The target is mannose-6-phosphate isomerase.

Target sequence: MLIRDLKTATYFETTDGTFICELLHPHREEKDIKINFSIAHAILGPEESSHPHRIKSAGEIYFILEGKGLMHIDNQQALLEPGQLVYIPPGSMQFIKNVSAGELKFLCMVSPPWRKEDDEICLE

Starting nanobody, numbered sequentially along the chain: QLQLVESGGGLVQAGGSMRLSCAASGSISDYTMGWHRQAPGKQRELVAAIGSKRIYYDDSVKGRFTISRDNTKNTVYLQMNSLKVEDTAVYYCARRELGGDGPPYWGQGTQVTVSS

Predicted starting complex, target first:
Amino acid sequence: MLIRDLKTATYFETTDGTFICELLHPHREEKDIKINFSIAHAILGPEESSHPHRIKSAGEIYFILEGKGLMHIDNQQALLEPGQLVYIPPGSMQFIKNVSAGELKFLCMVSPPWRKEDDEICLE
Amino acid sequence: QLQLVESGGGLVQAGGSMRLSCAASGSISDYTMGWHRQAPGKQRELVAAIGSKRIYYDDSVKGRFTISRDNTKNTVYLQMNSLKVEDTAVYYCARRELGGDGPPYWGQGTQVTVSS
């Protein structure tokens, strides 16, 4: 049985400036995992924003768990609240700003599984 | 090989203060550093993490604990104020690579005991 727990996770700061822990990455598990996406948990403090970036060849989904985020995808924006999901197409510029008083916490799901070389910072 | 050595633990009365240090044998400048703790009968749990510019605290320690780093000394600190009996644990230092490559590196831990 494979179980992951946020309380025991080791978080790291990503290139987009968000604290993230991986909950599942099928290419980084010892077992053969038949899931074709990765799942991470992300945290932004008050007034913090991820840096604009894109994932070149994978789609991404955010699912909001706590707080409020102003989501930006290319030239569109939307306010996201707990229980809401957003789809980010491959190659789209993305960033999210925490507009709540507390922490913004959300799941990030990337299909195919996230790869470092696929993730790039958008200058400007 | 990277080594992380925690120090500064010991016995302290509730309401007191204590500062932990984690000395790394190599550079920490481009890494996320963290403090975790393991109380008797519990799993090792996150206390605080510090990146290049951002800091995260578990809710149980917010306002009482402060994580900091000195990259020139390759050292991470945990200042613990207003200590409670429930803070009693072995405290471990951790280093994660940027982007999450590879497993975290762990120190051997330092015991913190808070008496009532």
């Amino acid at each position: 049985m494979l179980i992951r727990d946020l309380k025991t996770a080791t978080y790291f700061e990503t290139t987009d400036g968000t604290f993230i822990c991986e909950l599942l990455h099928p290419h980084r598990e010892e077992k053969d995992i038949k899931i074709n996406f990765s799942i991470a948990h992300a945290i932004l403090g008050p007034e913090e924003s991820s840096h604009p970036h894109r994932i070149k060849s994978a789609g991404e989904i955010y699912f909001i768990l706590e707080g409020k985020g102003l989501m930006h995808i290319d030239n569109q924006q939307a306010l996201l609240e707990p229980g809401q999901l957003v789809y980010i197409p491959p190659g789209s510029m993305q960033f999210i700003k925490n507009v709540s008083a507390g922490e913004l916490k959300f799941l990030c799901m990337v299909s195919p599984p996230w790869r470092k070389e696929d993730d790039e910072i958008c200058l400007e | 090989q990277l080594q992380l050595v925690e120090s500064g633990g010991g016995l302290v009365q509730a309401g007191g203060s204590m500062r932990l240090s984690c000395a790394a044998s190599g550079s920490i400048s481009d890494y996320t550093m963290g403090w975790h703790r393991q109380a008797p009968g519990k799993q090792r749990e996150l206390v605080a993490a510090i990146g290049s510019k951002r800091i995260y605290y578990d809710d149980s320690v917010k306002g009482r604990f402060t994580i900091s780093r000195d990259n020139t000394k390759n050292t991470v600190y945990l200042q613990m104020n207003s200590l409670k009996v429930e803070d009693t644990a072995v405290y471990y230092c951790a280093r994660r690579e940027l982007g999450g490559d590879g497993p975290p590196y762990w120190g051997q831990g330092t015991q913190v005991t808070v008496s009532s």

Every structure and binding effect described here was computed rather than measured.

## Step 1: Gly51 and Arg96

Changing the binder's Gly51 to Gln and Arg96 to Lys made predicted binding far weaker. Gly51, in CDR2, had only grazed target Glu13 and Phe19, while Arg96, in CDR3, lay against target Thr10 and Phe12. The variant could not be placed reliably, and neither change could be blamed alone. The starting sequence remained the working design.

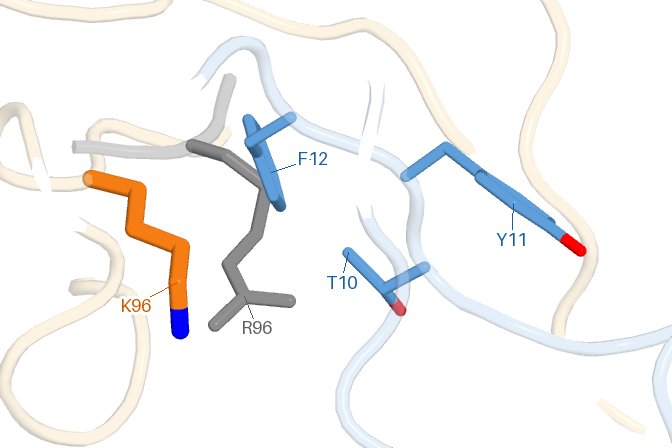
Arg96 to Lys, with the old side chain gray, the new one orange, and target Thr10, Tyr11 and Phe12 blue. Each close-up shows one of several predicted models, with close polar atoms joined by dashes; the description keeps to bonds found in a majority of the models.

## Step 2: Arg96

Arg96 to Ile was expected to help, and it entered the working design. Isoleucine gave up arginine's hydrogen bond to the backbone of target Thr10 but still rested against Thr10 and Phe12, suggesting that a compact hydrophobic group suits this patch. In CDR2, Lys53 and Arg54 gained backbone hydrogen bonds to target Glu13, while Ser52 lost its side-chain bond to it.

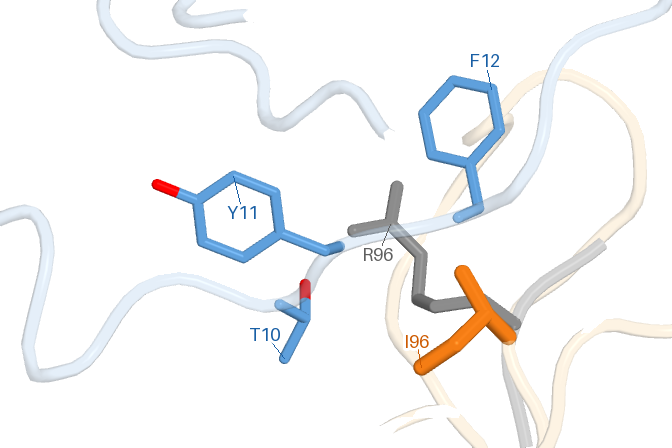
Arg96 to Ile beside target Thr10, Tyr11 and Phe12.

## Step 3: Gly99

Predicted binding was stronger with Gly99 to Asp in CDR3, and the change was kept. Glycine had merely brushed target Phe12 and Arg28. Aspartate reached target Trp114 and Lys116, forming a salt bridge with the lysine, and its backbone hydrogen-bonded to Arg28. Binder Asp101 also settled against that arginine. An acid probably fits well near these basic residues.

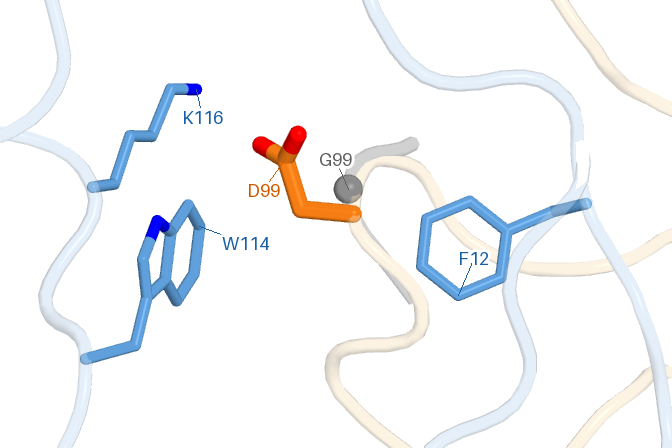
Gly99 to Asp with target Phe12, Trp114 and Lys116.

## Step 4: Ile50

Ile50 to Trp, in CDR2, was expected to hurt badly. Like isoleucine, tryptophan made only marginal contact with target Phe19. Elsewhere some polar contacts formed, but binder Asp99 lost its backbone bond to target Arg28 and its packing with Trp114 and Lys116. The added bulk may have disturbed how the loops sat.

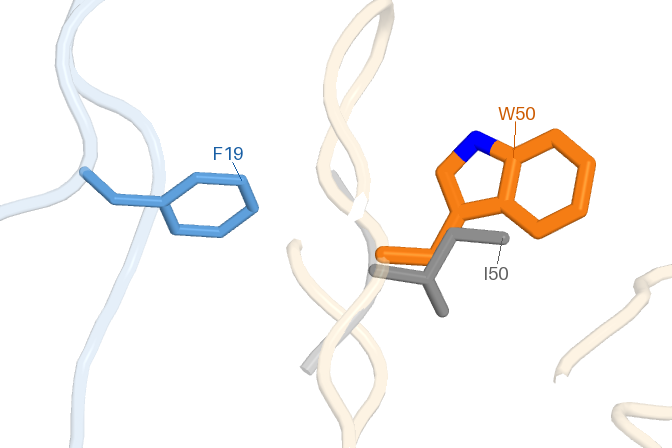
Ile50 to Trp near target Phe19.

## Step 5: Arg54 and Ile96

Together, Arg54 to Lys and Ile96 to Tyr gave much weaker predicted binding. Lysine preserved most of arginine's contacts, including a salt bridge to target Glu48, but lost the hydrogen bond to the backbone of target Ser49. Tyrosine added contact with target Tyr11, while binder Tyr56 parted from target Glu103. Either the missing guanidinium group or the larger ring could have been responsible.

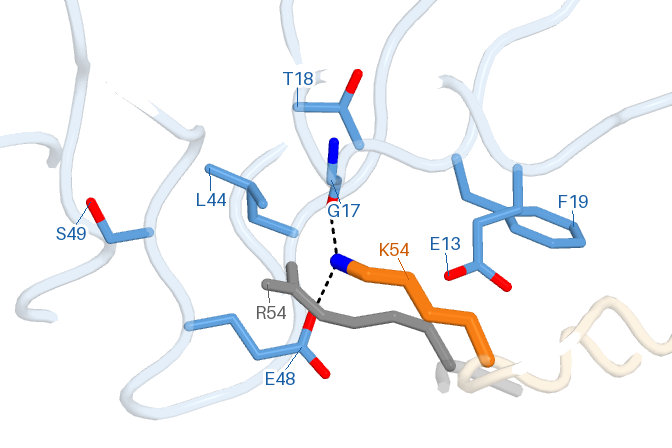
Arg54 to Lys among target Glu13, Gly17, Phe19, Glu48 and Ser49.

## Step 6: Thr32

With Thr32 to Ile in CDR1, predicted binding fell sharply. Threonine had rested against target Phe12 and hydrogen-bonded to the backbone of Glu13. No dependable model of the new complex emerged, but isoleucine is larger and has no hydroxyl, so it plausibly spoiled a snug polar contact.

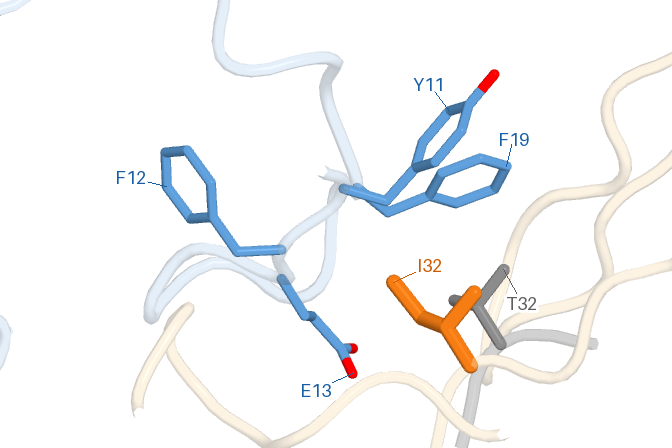
Thr32 to Ile beside target Tyr11, Phe12, Glu13 and Phe19.

## Step 7: Thr32 and Ile50

Pairing Thr32 to Arg with Ile50 to Trp was expected to hurt severely. The binder's placement was too uncertain to read new contacts. The pair removed the threonine that bonded to target Glu13 and added a tryptophan already unfavorable alone, so arginine's own share was unclear.

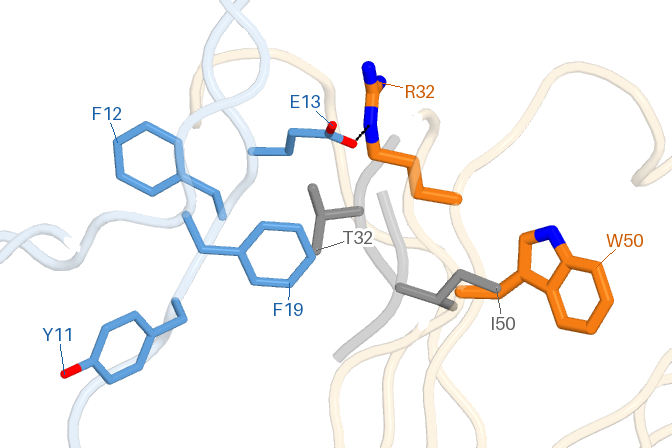
Thr32 to Arg and Ile50 to Trp with target Phe12, Glu13 and Phe19.

## Step 8: Gly100

Gly100 to Arg, in CDR3, weakened predicted binding. Where glycine had skimmed target Phe12 and Arg28, arginine lay against both, reached Trp114 and formed a salt bridge with Glu22. However, it brought positive charge close to target Arg28, and binder Asp99 and Asp101 lost contacts with that residue. Those costs apparently outweighed the new interactions.

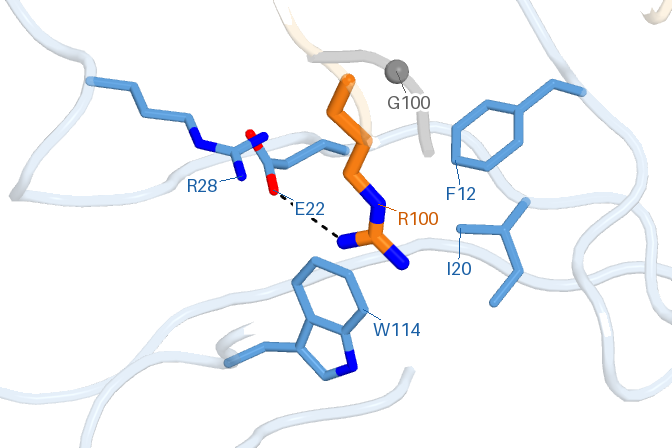
Gly100 to Arg among target Phe12, Glu22, Arg28 and Trp114.

## Step 9: Thr32 and Gly100

Thr32 to Val combined with Gly100 to Tyr left predicted binding far weaker, with no trustworthy arrangement of the complex. Valine has nearly threonine's shape but cannot make its side-chain hydrogen bond to target Glu13. That would fit a need for the hydroxyl, although the tyrosine may also have contributed.

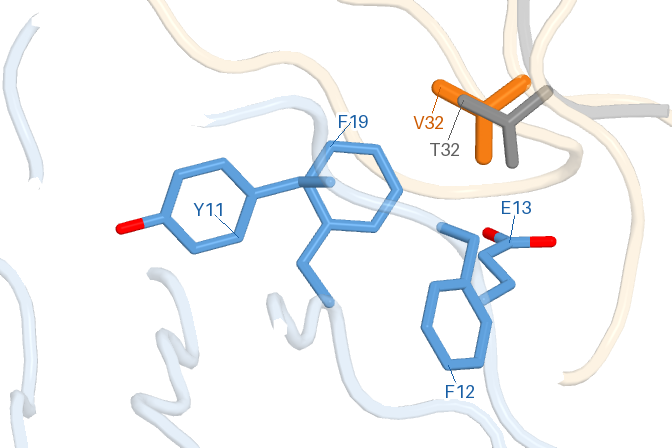
Thr32 to Val near target Tyr11, Phe12, Glu13 and Phe19.

## Step 10: Gly51 and Gly100

Gly51 to Asn and Gly100 to Met were jointly expected to do considerable harm. Both glycines had lain at the margin of contact, the first by target Glu13 and Phe19, the second by target Phe12 and Arg28. Side chains might have crowded or reshaped either loop, but the model was too uncertain to tell.

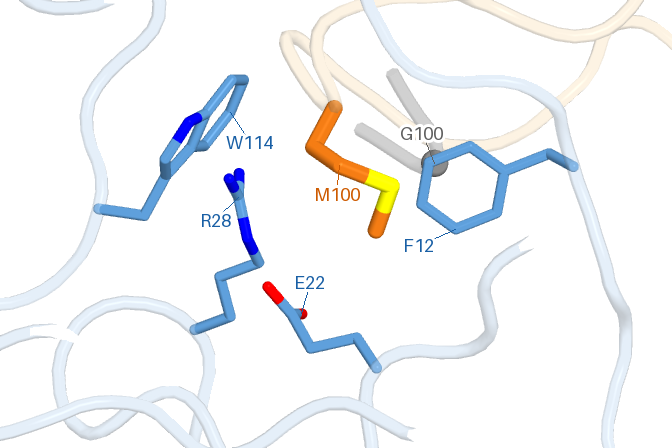
Gly100 to Met with target Phe12, Glu22, Arg28 and Trp114.

## Step 11: Asp99 and Gly100

Changing Asp99 to Phe and Gly100 to Phe left predicted binding about the same, and the pair was not adopted. Both rings met target Phe12, with the first also against target Thr15, Trp114 and Lys116, and the second against Ile20, Cys21 and Glu22. This broader packing may have offset the loss of aspartate's salt bridge and backbone hydrogen bond.

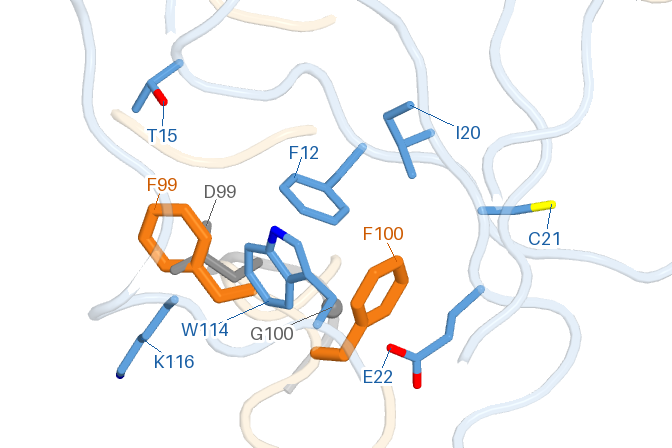
Asp99 to Phe and Gly100 to Phe among target Phe12, Ile20, Glu22, Trp114 and Lys116.

## Step 12: Gly51

On its own, Gly51 to His made predicted binding much weaker. The complex could not be modelled with confidence. Glycine's faint contact with target Glu13 and Phe19 probably understated its role, since it may allow a close approach or a backbone shape that larger residues cannot.

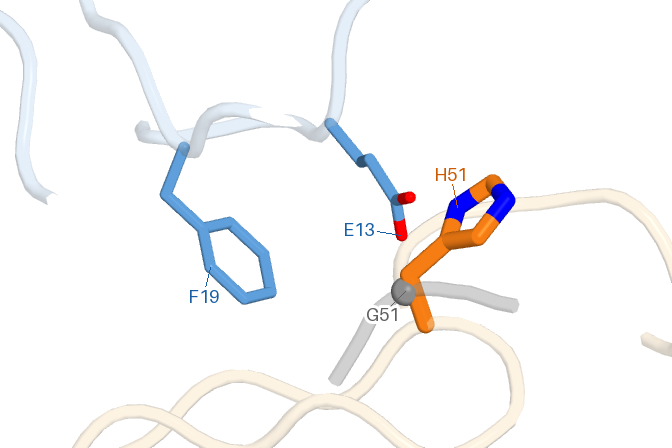
Gly51 to His beside target Glu13 and Phe19.

## Step 13: Asp101

Asp101 to Trp, in CDR3, was expected to hurt. The indole leaned on target Arg28 as aspartate had, while binder Asp99 lost its backbone bond to that arginine and its contact with target Trp114. Trading an acid for bulk beside a positive residue seemed to unsettle the loop.

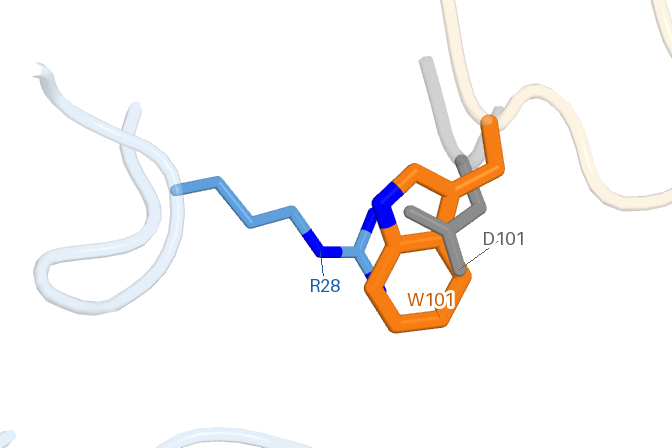
Asp101 to Trp next to target Arg28.

## Step 14: Ser52 and Lys53

Ser52 to Val and Lys53 to Glu strengthened predicted binding, and both joined the working design. Each position kept its backbone hydrogen bond to target Glu13. The new glutamate added a hydrogen bond to target His51, despite sitting near the like charge of Glu13, and binder Asp101 gained a salt bridge with target Arg28. These bonds may explain the gain, though neither change was tested alone.

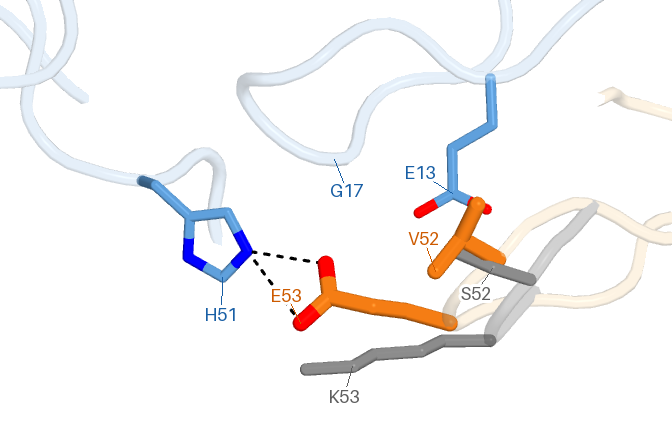
Ser52 to Val and Lys53 to Glu with target Glu13, Gly17 and His51.

## Step 15: Asp99

After Asp99 to Val, predicted binding was weaker. Valine touched target Phe12 and Trp114, but the salt bridge to Lys116 and the backbone bond to Arg28 were gone. Binder Asp101 also let go of target Arg28. A small hydrophobic group apparently could not repay those losses.

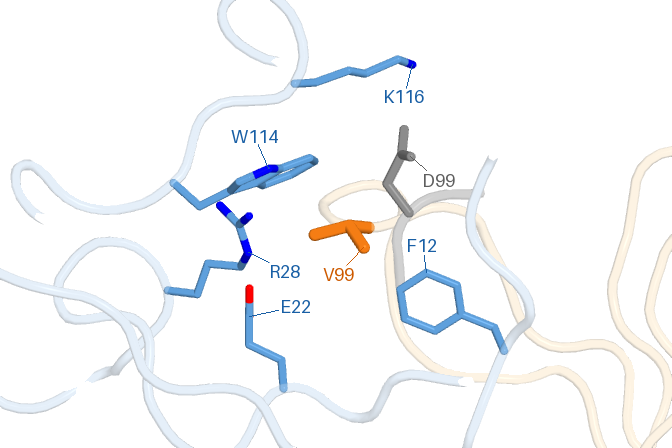
Asp99 to Val among target Phe12, Arg28, Trp114 and Lys116.

## Step 16: Arg54

Arg54 to His was expected to hurt greatly. Histidine stayed against target Glu13, Gly17, Phe19 and Glu48 and hydrogen-bonded to Glu48, but it lost arginine's bonds to the backbones of target Gly17 and Ser49. Arginine's reach and multiple donors probably let it span this site as neither histidine nor lysine could.

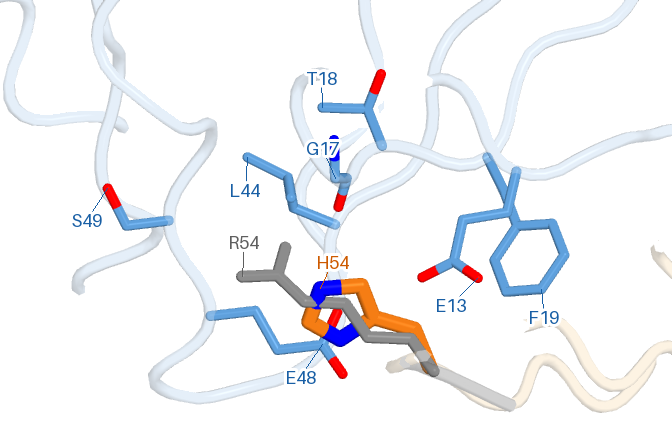
Arg54 to His with target Glu13, Gly17, Phe19, Glu48 and Ser49.

## Step 17: Glu53 and Gly100

Glu53 to His together with Gly100 to Lys brought a large drop in predicted binding. Histidine retained the backbone bond to target Glu13 but lost the link to His51. Lysine lay against target Phe12, and binder Asp101 lost its hold on target Arg28. Either disruption could have mattered.

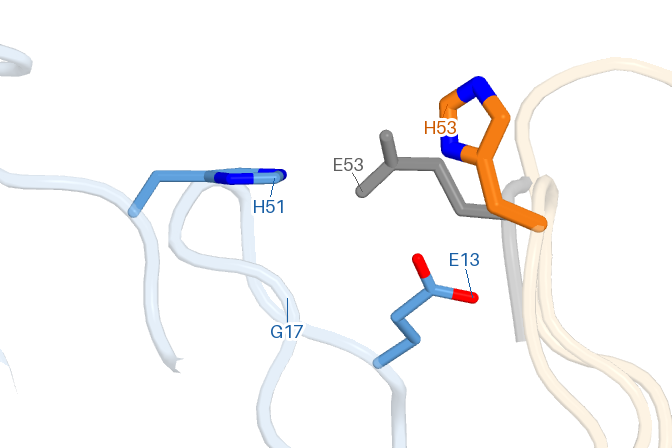
Glu53 to His near target Glu13, Gly17 and His51.

## Step 18: Gly51

For Gly51 to Phe, predicted binding was far weaker, and no reliable binding geometry was found. As with histidine, a ring in place of glycine may have left CDR2 unable to sit against target Glu13 and Phe19.

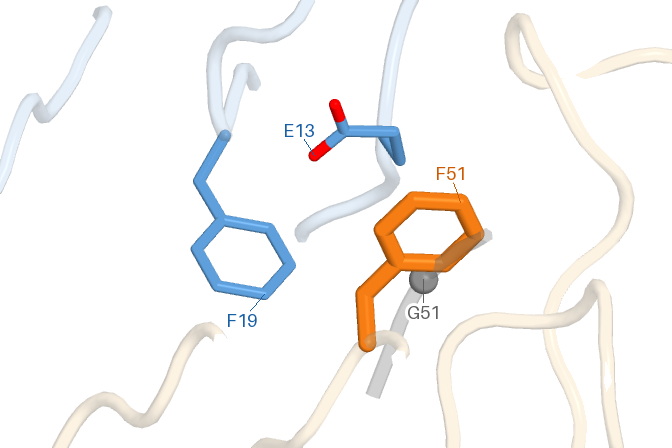
Gly51 to Phe beside target Glu13 and Phe19.

## Step 19: Glu53 and Asp101

The combination of Glu53 to Ile and Asp101 to Glu was expected to hurt substantially. Isoleucine kept the backbone bond to target Glu13 but could not hydrogen-bond to His51. The longer acid at 101 preserved the salt bridge to target Arg28 while losing the close packing against it. The two effects could not be separated.

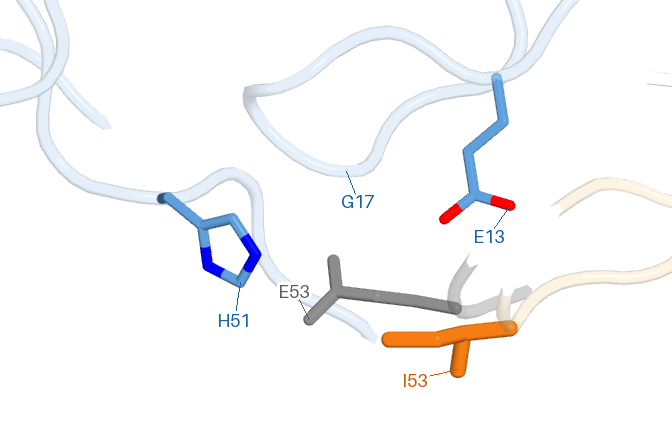
Glu53 to Ile with target Glu13, Gly17 and His51.

## The resulting design

The best design overall was the working design from step 14, carrying Ser52 to Val, Lys53 to Glu, Arg96 to Ile and Gly99 to Asp. Its predicted binding was far stronger than that of the starting nanobody, and its interface was modelled with confidence.

Final sequence: QLQLVESGGGLVQAGGSMRLSCAASGSISDYTMGWHRQAPGKQRELVAAIGVERIYYDDSVKGRFTISRDNTKNTVYLQMNSLKVEDTAVYYCARIELDGDGPPYWGQGTQVTVSS

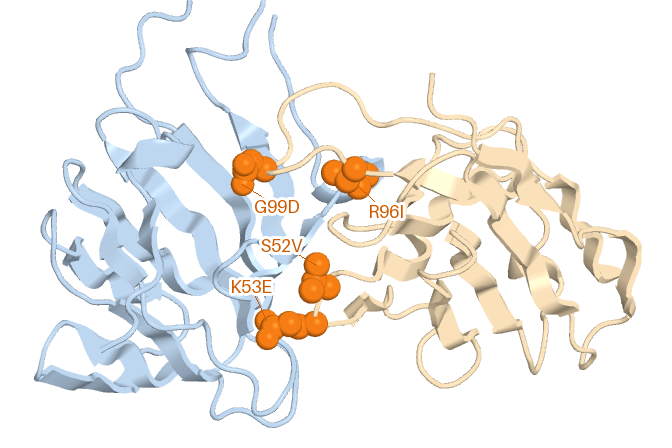
The whole final complex, with the target pale blue, the binder pale orange and side chains that differ from the start as orange spheres.

## What this target wants

The predictions favored a binder that gathers all three CDRs around target Thr10 to Glu13. In CDR1, that meant Thr32, small and able to hydrogen-bond to the target backbone. In CDR2, it meant glycine at 51, backbone bonds from positions 52 to 54 to target Glu13, the pairing of Val52 with a Glu53 that reaches target His51, and Arg54 spanning target Gly17 and Ser49. Binder Tyr56 against target Phe19 and Ile43, and the salt bridge from binder Lys62 to target Glu103, also belonged to the interface but were never varied.

In CDR3, the predictions preferred compact, hydrophobic isoleucine at 96 and aspartates at 99 and 101, facing target Lys116 and Arg28. Glycine sufficed at 100, and phenylalanines at both 99 and 100 only broke even.

They argued against replacing Thr32, Gly51 or Arg54, placing tryptophan at 50 or 101, or adding positive charge at 100. Extra contact brought no predicted gain when it came at the expense of the hydrogen bonds and charge pairs around target Ser49, Arg28 and Lys116.